# Mutating an antibody Fv against Rhodobium bacteriohemerythrin

The surface that the antibody Fv covered on Rhodobium bacteriohemerythrin was mostly helical. It mixed charged and hydrophobic side chains and extended onto the target's C-terminal loop.

Target sequence: MIAKPPSSMAGSIAISTGDAIIDADHAAFEVLIDEASTADDARLGTALARLRRHLVEHFEQEDVMMAETAFPAAVFHRGDHDKVLDRIDAAIADNAMGNRRAVRAFLEDELPVWFVGHVATLDAVTVHWARTGLLGF

Starting Fv: VH: EVKLLESGGGLVQPGGSQKLSCAASGFNFNVHFISWVRQAPGKGLEWIGEILSSYSILNYTPSLKDKFIISRDNAKNTLYLQMSKVRSEDTALYYCARLQRGRLDYWGQGTTLTVSS VL: DIVMTQAAFSNPVTLGTSASISCRSSKSLVSPFGVTALYWYLQKPGQSPQLLIYQLSNRYSGVPDRFSSSGSGTDFTLRISRVEAEDVGVYYCAQDFDKTITFGGGTKLEIK

Predicted starting complex, target first:
């Protein structure tokens, strides 16, 4: 189960404004993590594939935004994307080999922490830049 | 080329509702902020609010938040401005404009809403 | 809300001379990182607004260098050297300090 911290400042560049913002991609990702975390062994592979596909689609939209706004830290942001995709690919391989304990630990402990941190830092700075032309709040 | 085309204006009765459209082309609709701005006859510009579709971000001028709803249809690269309980002061030319790094850099031609007296 | 104040009319100017348009904000527009969130737009008769200046003093692409802007955190001036007939219109200052854009009331540039 993903525990997203309560926030009056969700996925917008306005983290400091106090507004609660719900991102449909982030909400869909939370649903997909929960589905994967609760999937039985027969369905786990399909759930991991859906997670990976959603992340790639999300990252592709962010890559376009970063390129079109000339985001100065784009290489760093894409690097964090690459790291989590490597981890998901490792989880997919572990599942195929029957190492499901490692997969479930990844889904329950590692991926939700990465998601919250990535959204609160890199996505927030990227969107703030796109909105304001400033790297920080 | 960046293009923004507003539509859906016309005559509406006081107390009625209206939905304006802004069709976007020539740029990636999902990853840019787009604003609605209005201009009453003989008056200045008033920013209404903005949307960033990829993050479902919506921001409004606080005093206008209860009057307007901004929404989108990503498949059509179109954003909407829904108005309710319109009054004579809502008579205006309504623009959409792309916002990039604080800059309203491309503007449509606008669509006129007239609230009959 | 940050209020942007402009006079409705400039003094009429002779073609080829300089014009100045003033704008005042109700609070400082200087961000913690030293960038001033002040913008200038021109609306020519019968046209949509067009961006002239962003972040206090930067000219947008295609804007002639006879347009310049300067100011403090609350007091700003758009200066047009060698005014041309095509410069006629209404000039709006705008702020984007807190992601709620507000415009000044606009200043109409008039030619003698």

All structures and outcomes here were computed, and none was measured in an experiment. Numbering runs sequentially along each chain. Antibody residues are marked VH or VL, and unmarked residues belong to the target. Each candidate was made from, and compared with, the parent sequence, meaning the best design at that point.

## Candidate 1: VH Q100I and VL F33D

Engineered into the starting Fv, VH Q100I and VL F33D tightened predicted binding. VH Gln100 had hydrogen-bonded to the Glu68 backbone, whereas VH Ile100 rested against Thr69. VL Phe33 had lain against Gly136 and Phe137, and VL Asp33 instead hydrogen-bonded to the Gly136 backbone. Isoleucine may have suited the threonine's methyl group, and aspartate the exposed loop backbone, but their contributions were not separated. Both mutations were carried forward.

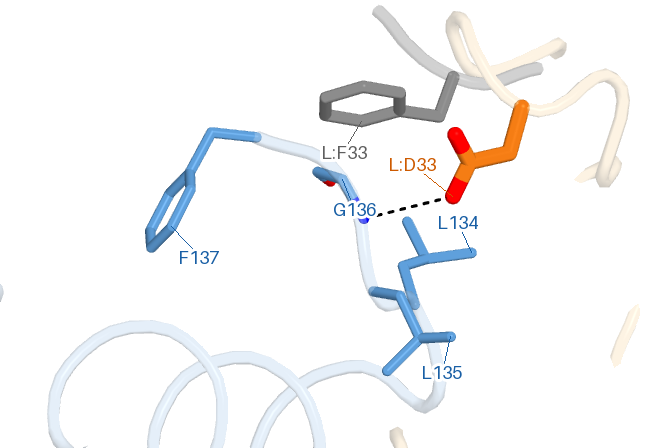
VL F33D is shown near Leu134 through Phe137, with the old side chain gray, the new one orange and target residues blue. The close-ups each come from a single predicted structure, whose polar contacts are dashed; the text counts only contacts that most of the models share.

## Candidate 2: VH Y55M and VH G102D

After VH Y55M and VH G102D, predicted binding was far worse than that of the parent sequence. No reliable complex emerged. VH Tyr55 had contacted Ile21, Glu62, Met65 and Val127, while VH Gly102 had bonded backbone to backbone with Arg131. Losing the ring or crowding that close approach could have been responsible.

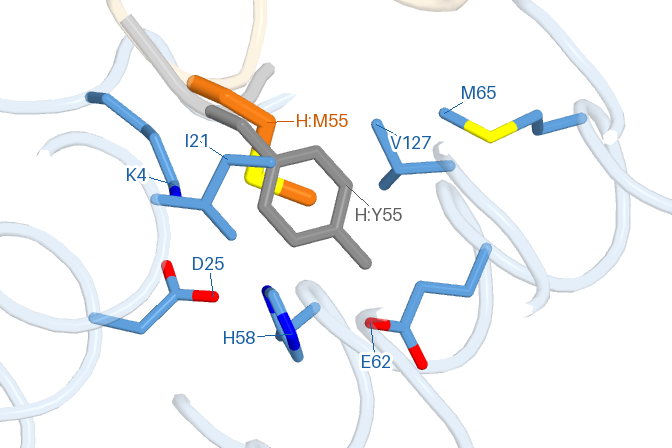
VH Y55M is overlaid on the parent pose near Ile21, Glu62, Met65 and Val127.

## Candidate 3: VH V31E and VH S54N

Modelled binding by the VH V31E, VH S54N variant trailed that of the parent sequence. VH Val31 had sat against Gln61 and Met65, but VH Glu31 met Val64 instead. VH Asn54 only grazed Asp25 and Gln61, much as the serine had grazed Met65. A carboxylate was plausibly a poor match for this partly hydrophobic helix face.

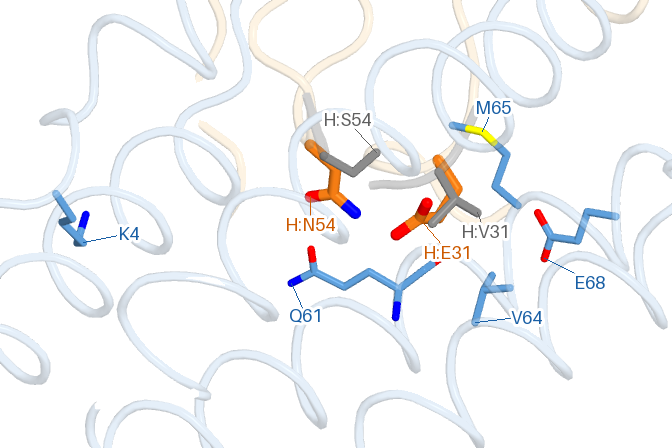
VH V31E and VH S54N are shown with Gln61, Val64 and Met65.

## Candidate 4: VH F33D and VH R101Y

With VH F33D and VH R101Y engineered in, the Fv was predicted to be a far looser partner, and its placement was uncertain. VH Phe33 had covered Val127, Ala130 and Arg131, a surface that a small, charged aspartate would probably cover poorly. VH Arg101 had contacted Trp129 and Gly133 and hydrogen-bonded to the Thr69 and Ala130 backbones, so either mutation could have contributed.

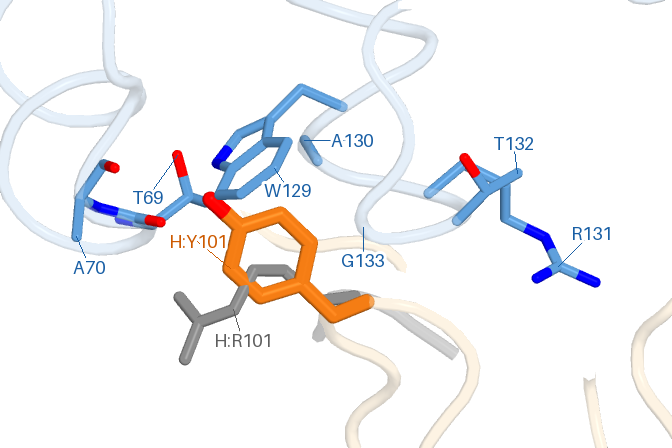
VH R101Y is overlaid on the parent pose near Thr69, Trp129 and Gly133.

## Candidate 5: VH Y55V and VH R101Y

Carrying VH Y55V and VH R101Y, the Fv formed a weaker predicted interaction than the parent sequence. VH Val55 merely brushed Ile21, giving up the tyrosine's broad contact. VH Tyr101 kept the arginine's partners, although VL Asp33 lost its bond to Gly136. This suggested that the smaller side chain at VH 55 was costly, and that VH F33D had been the more disruptive mutation in candidate 4.

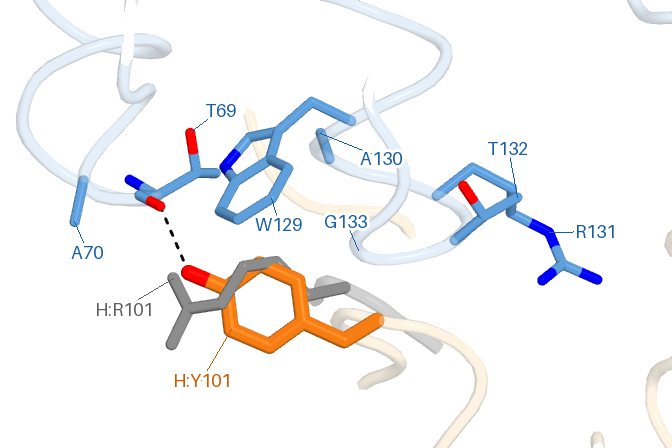
VH R101Y is shown with Thr69, Trp129, Ala130 and Gly133.

## Candidate 6: VH N28H and VH S54G

Given VH N28H and VH S54G, computed binding stayed about level. VH His28 kept the contact with Val64 and added a hydrogen bond to Glu68, while VH Gly54, like the serine, hardly reached the target. VH Tyr55 lost its hydrogen bond to Glu62, perhaps offsetting the gain. Neither mutation was kept.

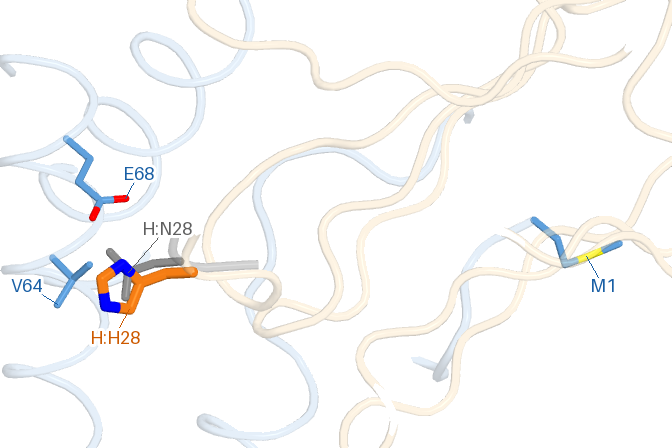
VH N28H is shown with Val64 and Glu68.

## Candidate 7: VH S54D and VH N59Y

Introduced into the parent sequence, VH S54D and VH N59Y loosened predicted binding. VH Asp54 found no stable partner. VH Tyr59 reached Arg131, whereas the asparagine had skimmed Ile15 and Ser16. However, VH Phe33 lost Ala130, and VH Tyr55 lost Val127 and its bond to Glu62. The added ring may have disturbed its neighbours, or nearby target acids may have repelled the aspartate.

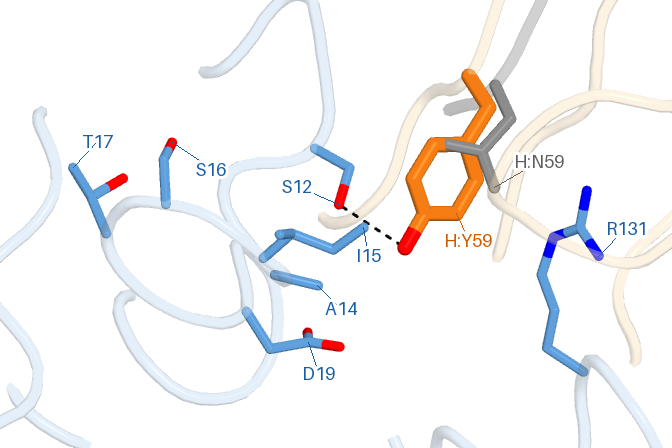
VH N59Y is shown with Ile15, Ser16 and Arg131.

## Candidate 8: VH L52F and VH S53A

Computed binding after VH L52F and VH S53A was worse than that of the parent sequence. VH Phe52 touched Met65 as the leucine had, and neither residue at VH 53 steadily engaged the target. VH Phe33 lost Val127 and VH Tyr55 lost Met65, suggesting that the larger side chain crowded an already filled patch.

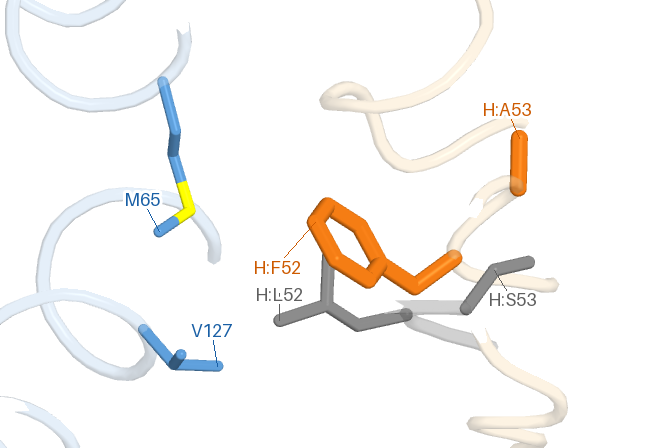
VH L52F and VH S53A are shown with Met65 and Val127.

## Candidate 9: VH Y55N and VH G102P

Predicted binding by the VH Y55N, VH G102P variant fell far behind that of the parent sequence, leaving no trustworthy arrangement to inspect. Asparagine was probably too small to span Ile21, Met65 and Val127. Proline, rigid and lacking an amide hydrogen, may have broken the backbone pairing of VH Gly102 with Arg131.

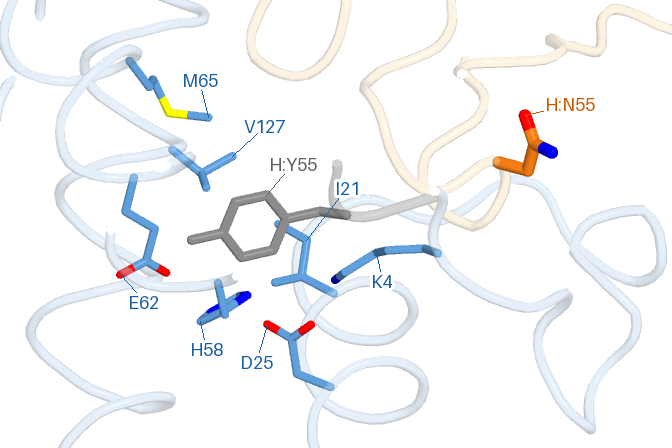
VH Y55N is overlaid on the parent pose near Ile21, Glu62, Met65 and Val127.

## Candidate 10: VH N59S and VH G102S

With VH N59S and VH G102S built in, the Fv was modelled as an essentially unchanged partner. VH Ser59 gave up only marginal contacts. VH Ser102 preserved the backbone pairing with Arg131 and also bonded to that backbone through its side chain, so a small residue apparently fitted. VL Asp33 lost its bond to Gly136, and the parent sequence was retained.

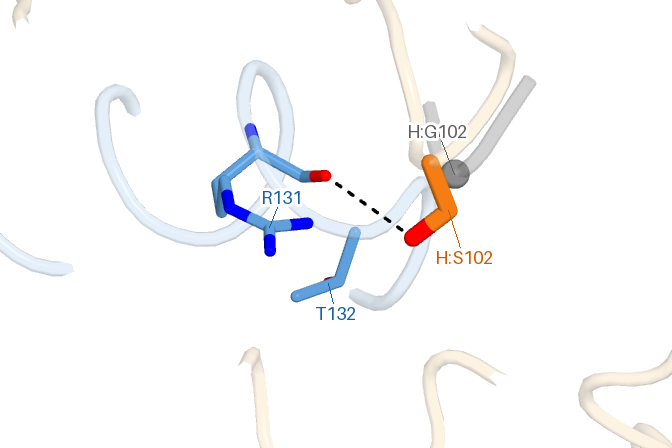
VH G102S is shown with Arg131 and Thr132.

## Candidate 11: VH S54K and VH R103M

Carrying VH S54K and VH R103M, the Fv formed a stronger predicted interaction than the parent sequence. Where serine had scarcely reached Met65, VH Lys54 made a salt bridge with Asp25 and hydrogen bonds to His58 and Gln61. VH Asn30 also gained a bond to Gln61. A long, positive side chain plausibly suited this polar patch. Neither residue at VH 103 made steady target contact, though an indirect effect remained possible. Both mutations entered the parent sequence.

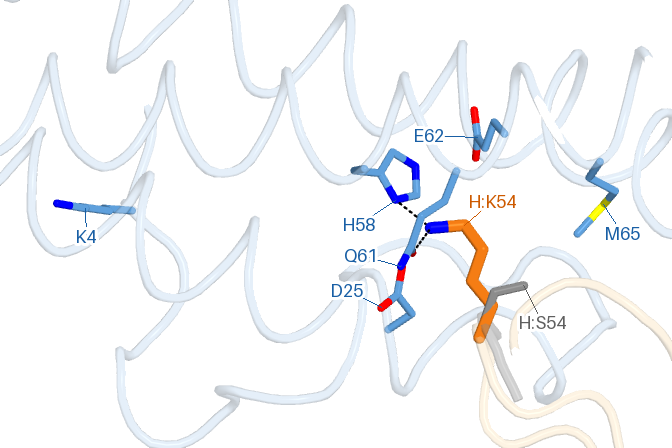
VH S54K is shown with Asp25, His58 and Gln61.

## Candidate 12: VH S56G and VL K99D

Given VH S56G and VL K99D, predicted binding held roughly level. VH 56 remained peripheral. VL Lys99 had leaned on Arg131 and Thr132 and bonded to Arg131 through its backbone, while VL Asp99 only grazed that arginine. The contacts did not explain why this loss cost so little. Neither mutation was adopted.

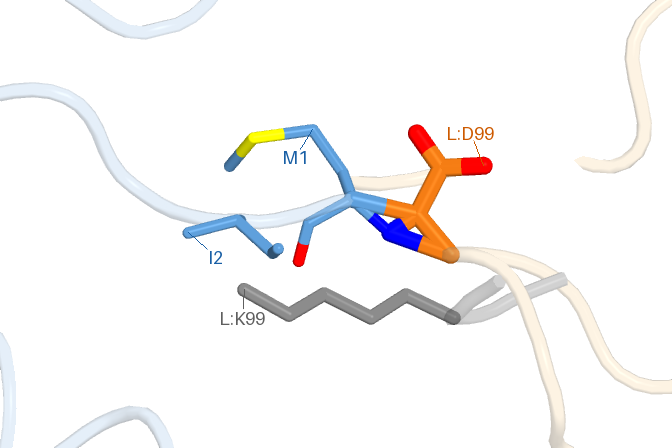
VL K99D is shown with Met1 and Ile2, with the parent Fv overlaid on the new pose.

## Candidate 13: VH N28K and VH S56G

Engineered into the parent sequence, VH N28K and VH S56G roughly preserved predicted binding. VH Lys28 still met Val64 but lacked the asparagine's hydrogen bond to Glu68, and VH Gly56 only brushed Ile21. VH Asn30 lost Gln61 and VH Ile57 lost Ile21, suggesting that these contacts were forgiving. The parent sequence stood.

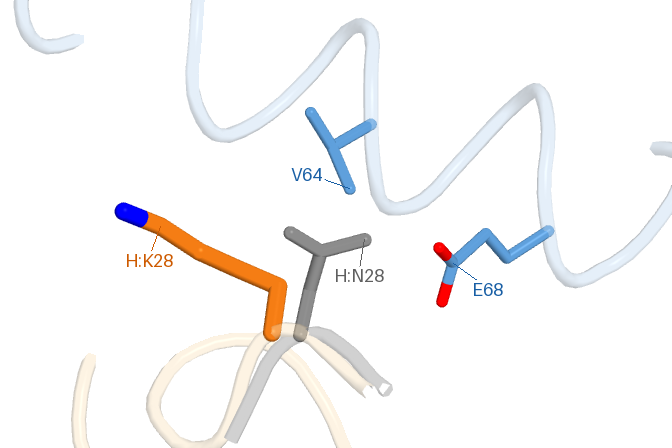
VH N28K is shown with Val64 and Glu68.

## Candidate 14: VH H32Y and VH K54G

After VH H32Y and VH K54G, modelled binding was on par with that of the parent sequence. VH Tyr32 reproduced the histidine's packing and hydrogen bond with Glu68. VH Gly54 lost Asp25 and His58 but bonded to Gln61 through its backbone. Either the lysine's salt bridge mattered less than it appeared to, or the new residues compensated. Neither was carried forward.

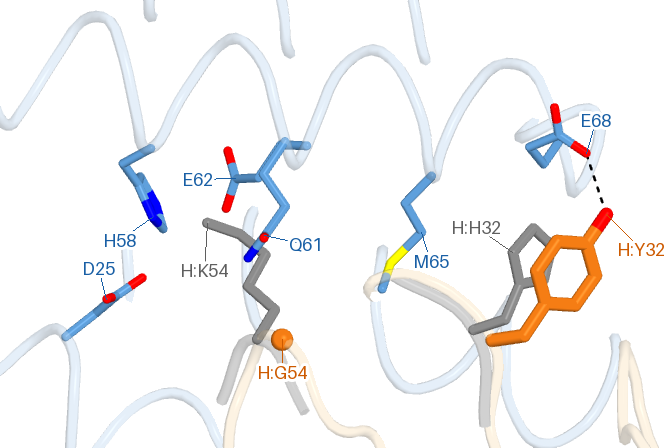
VH K54G and VH H32Y are shown with Asp25, His58, Gln61 and Glu68.

## Candidate 15: VH I57P and VH I100P

Computed binding by the VH I57P, VH I100P variant trailed that of the parent sequence. VH Pro57 lost the isoleucine's contact with Ile21, and VH Pro100 left Thr69, only skimming Ala130 and Arg131. VH Lys54 also parted from Asp25 and His58. The prolines may have reshaped their loops as well as removing hydrophobic contact.

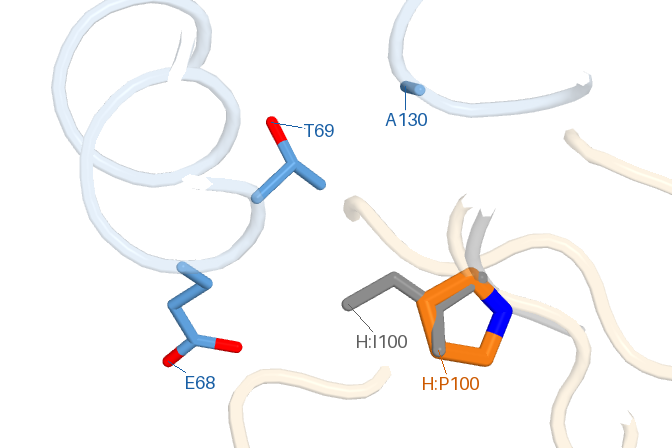
VH I100P is shown with Glu68, Thr69 and Ala130.

## Candidate 16: VH K54H and VH L99Y

Once VH K54H and VH L99Y were introduced, the Fv was predicted to be a much looser partner, with no dependable placement on the target. VH Leu99 had lain against Arg131, where a tyrosine may have been too bulky. Histidine may also have lacked the lysine's reach to Asp25, although candidate 14 had tolerated losing that salt bridge.

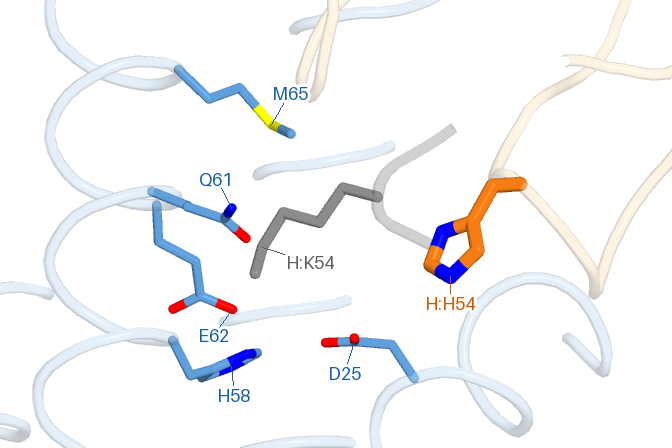
VH K54H is overlaid on the parent pose near Asp25, His58 and Gln61.

## The final design: VH S54K, Q100I and R103M with VL F33D

Candidate 11 was the best design overall. It was predicted to bind better than the starting Fv, and its interface was modelled with moderate confidence.

Final Fv: VH: EVKLLESGGGLVQPGGSQKLSCAASGFNFNVHFISWVRQAPGKGLEWIGEILSKYSILNYTPSLKDKFIISRDNAKNTLYLQMSKVRSEDTALYYCARLIRGMLDYWGQGTTLTVSS VL: DIVMTQAAFSNPVTLGTSASISCRSSKSLVSPDGVTALYWYLQKPGQSPQLLIYQLSNRYSGVPDRFSSSGSGTDFTLRISRVEAEDVGVYYCAQDFDKTITFGGGTKLEIK

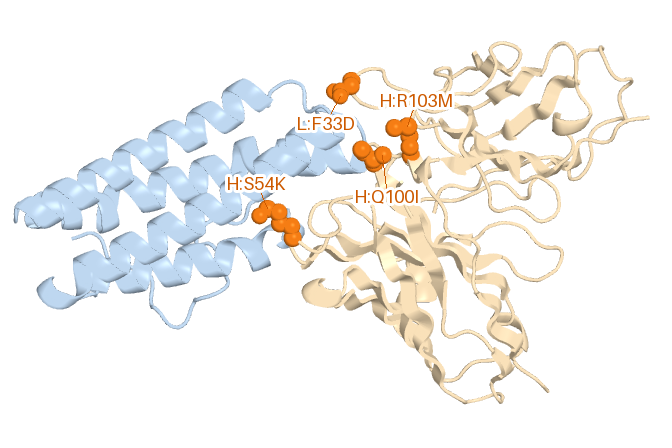
The final complex is shown with the target pale blue, the Fv pale orange and the mutated side chains as orange spheres.

## What the target wanted from a binder

The predictions favored enclosing Arg131 with the acids VH Glu50 and VL Asp96, the hydrophobic VH Phe33 and VH Leu99, and a small residue at VH 102 for backbone pairing. Around Met65 they favored tyrosine at VH 55, flanked by modest aliphatic side chains at VH 31 and VH 52. Histidine or tyrosine at VH 32 served Glu68, and VH Arg101 bridged Thr69 and Trp129.

The predicted gains came from VH Ile100 together with VL Asp33, and from VH Lys54 together with VH Met103, although the lysine appeared replaceable. Because mutations always came in pairs, single-position preferences remained inferences. On that basis, the predictions argued against replacing the rings at VH 33 or VH 55, adding bulk at VH 52, VH 59 or VH 99, placing acids at VH 31, VH 54 or VH 102, and putting proline into the contacting loops.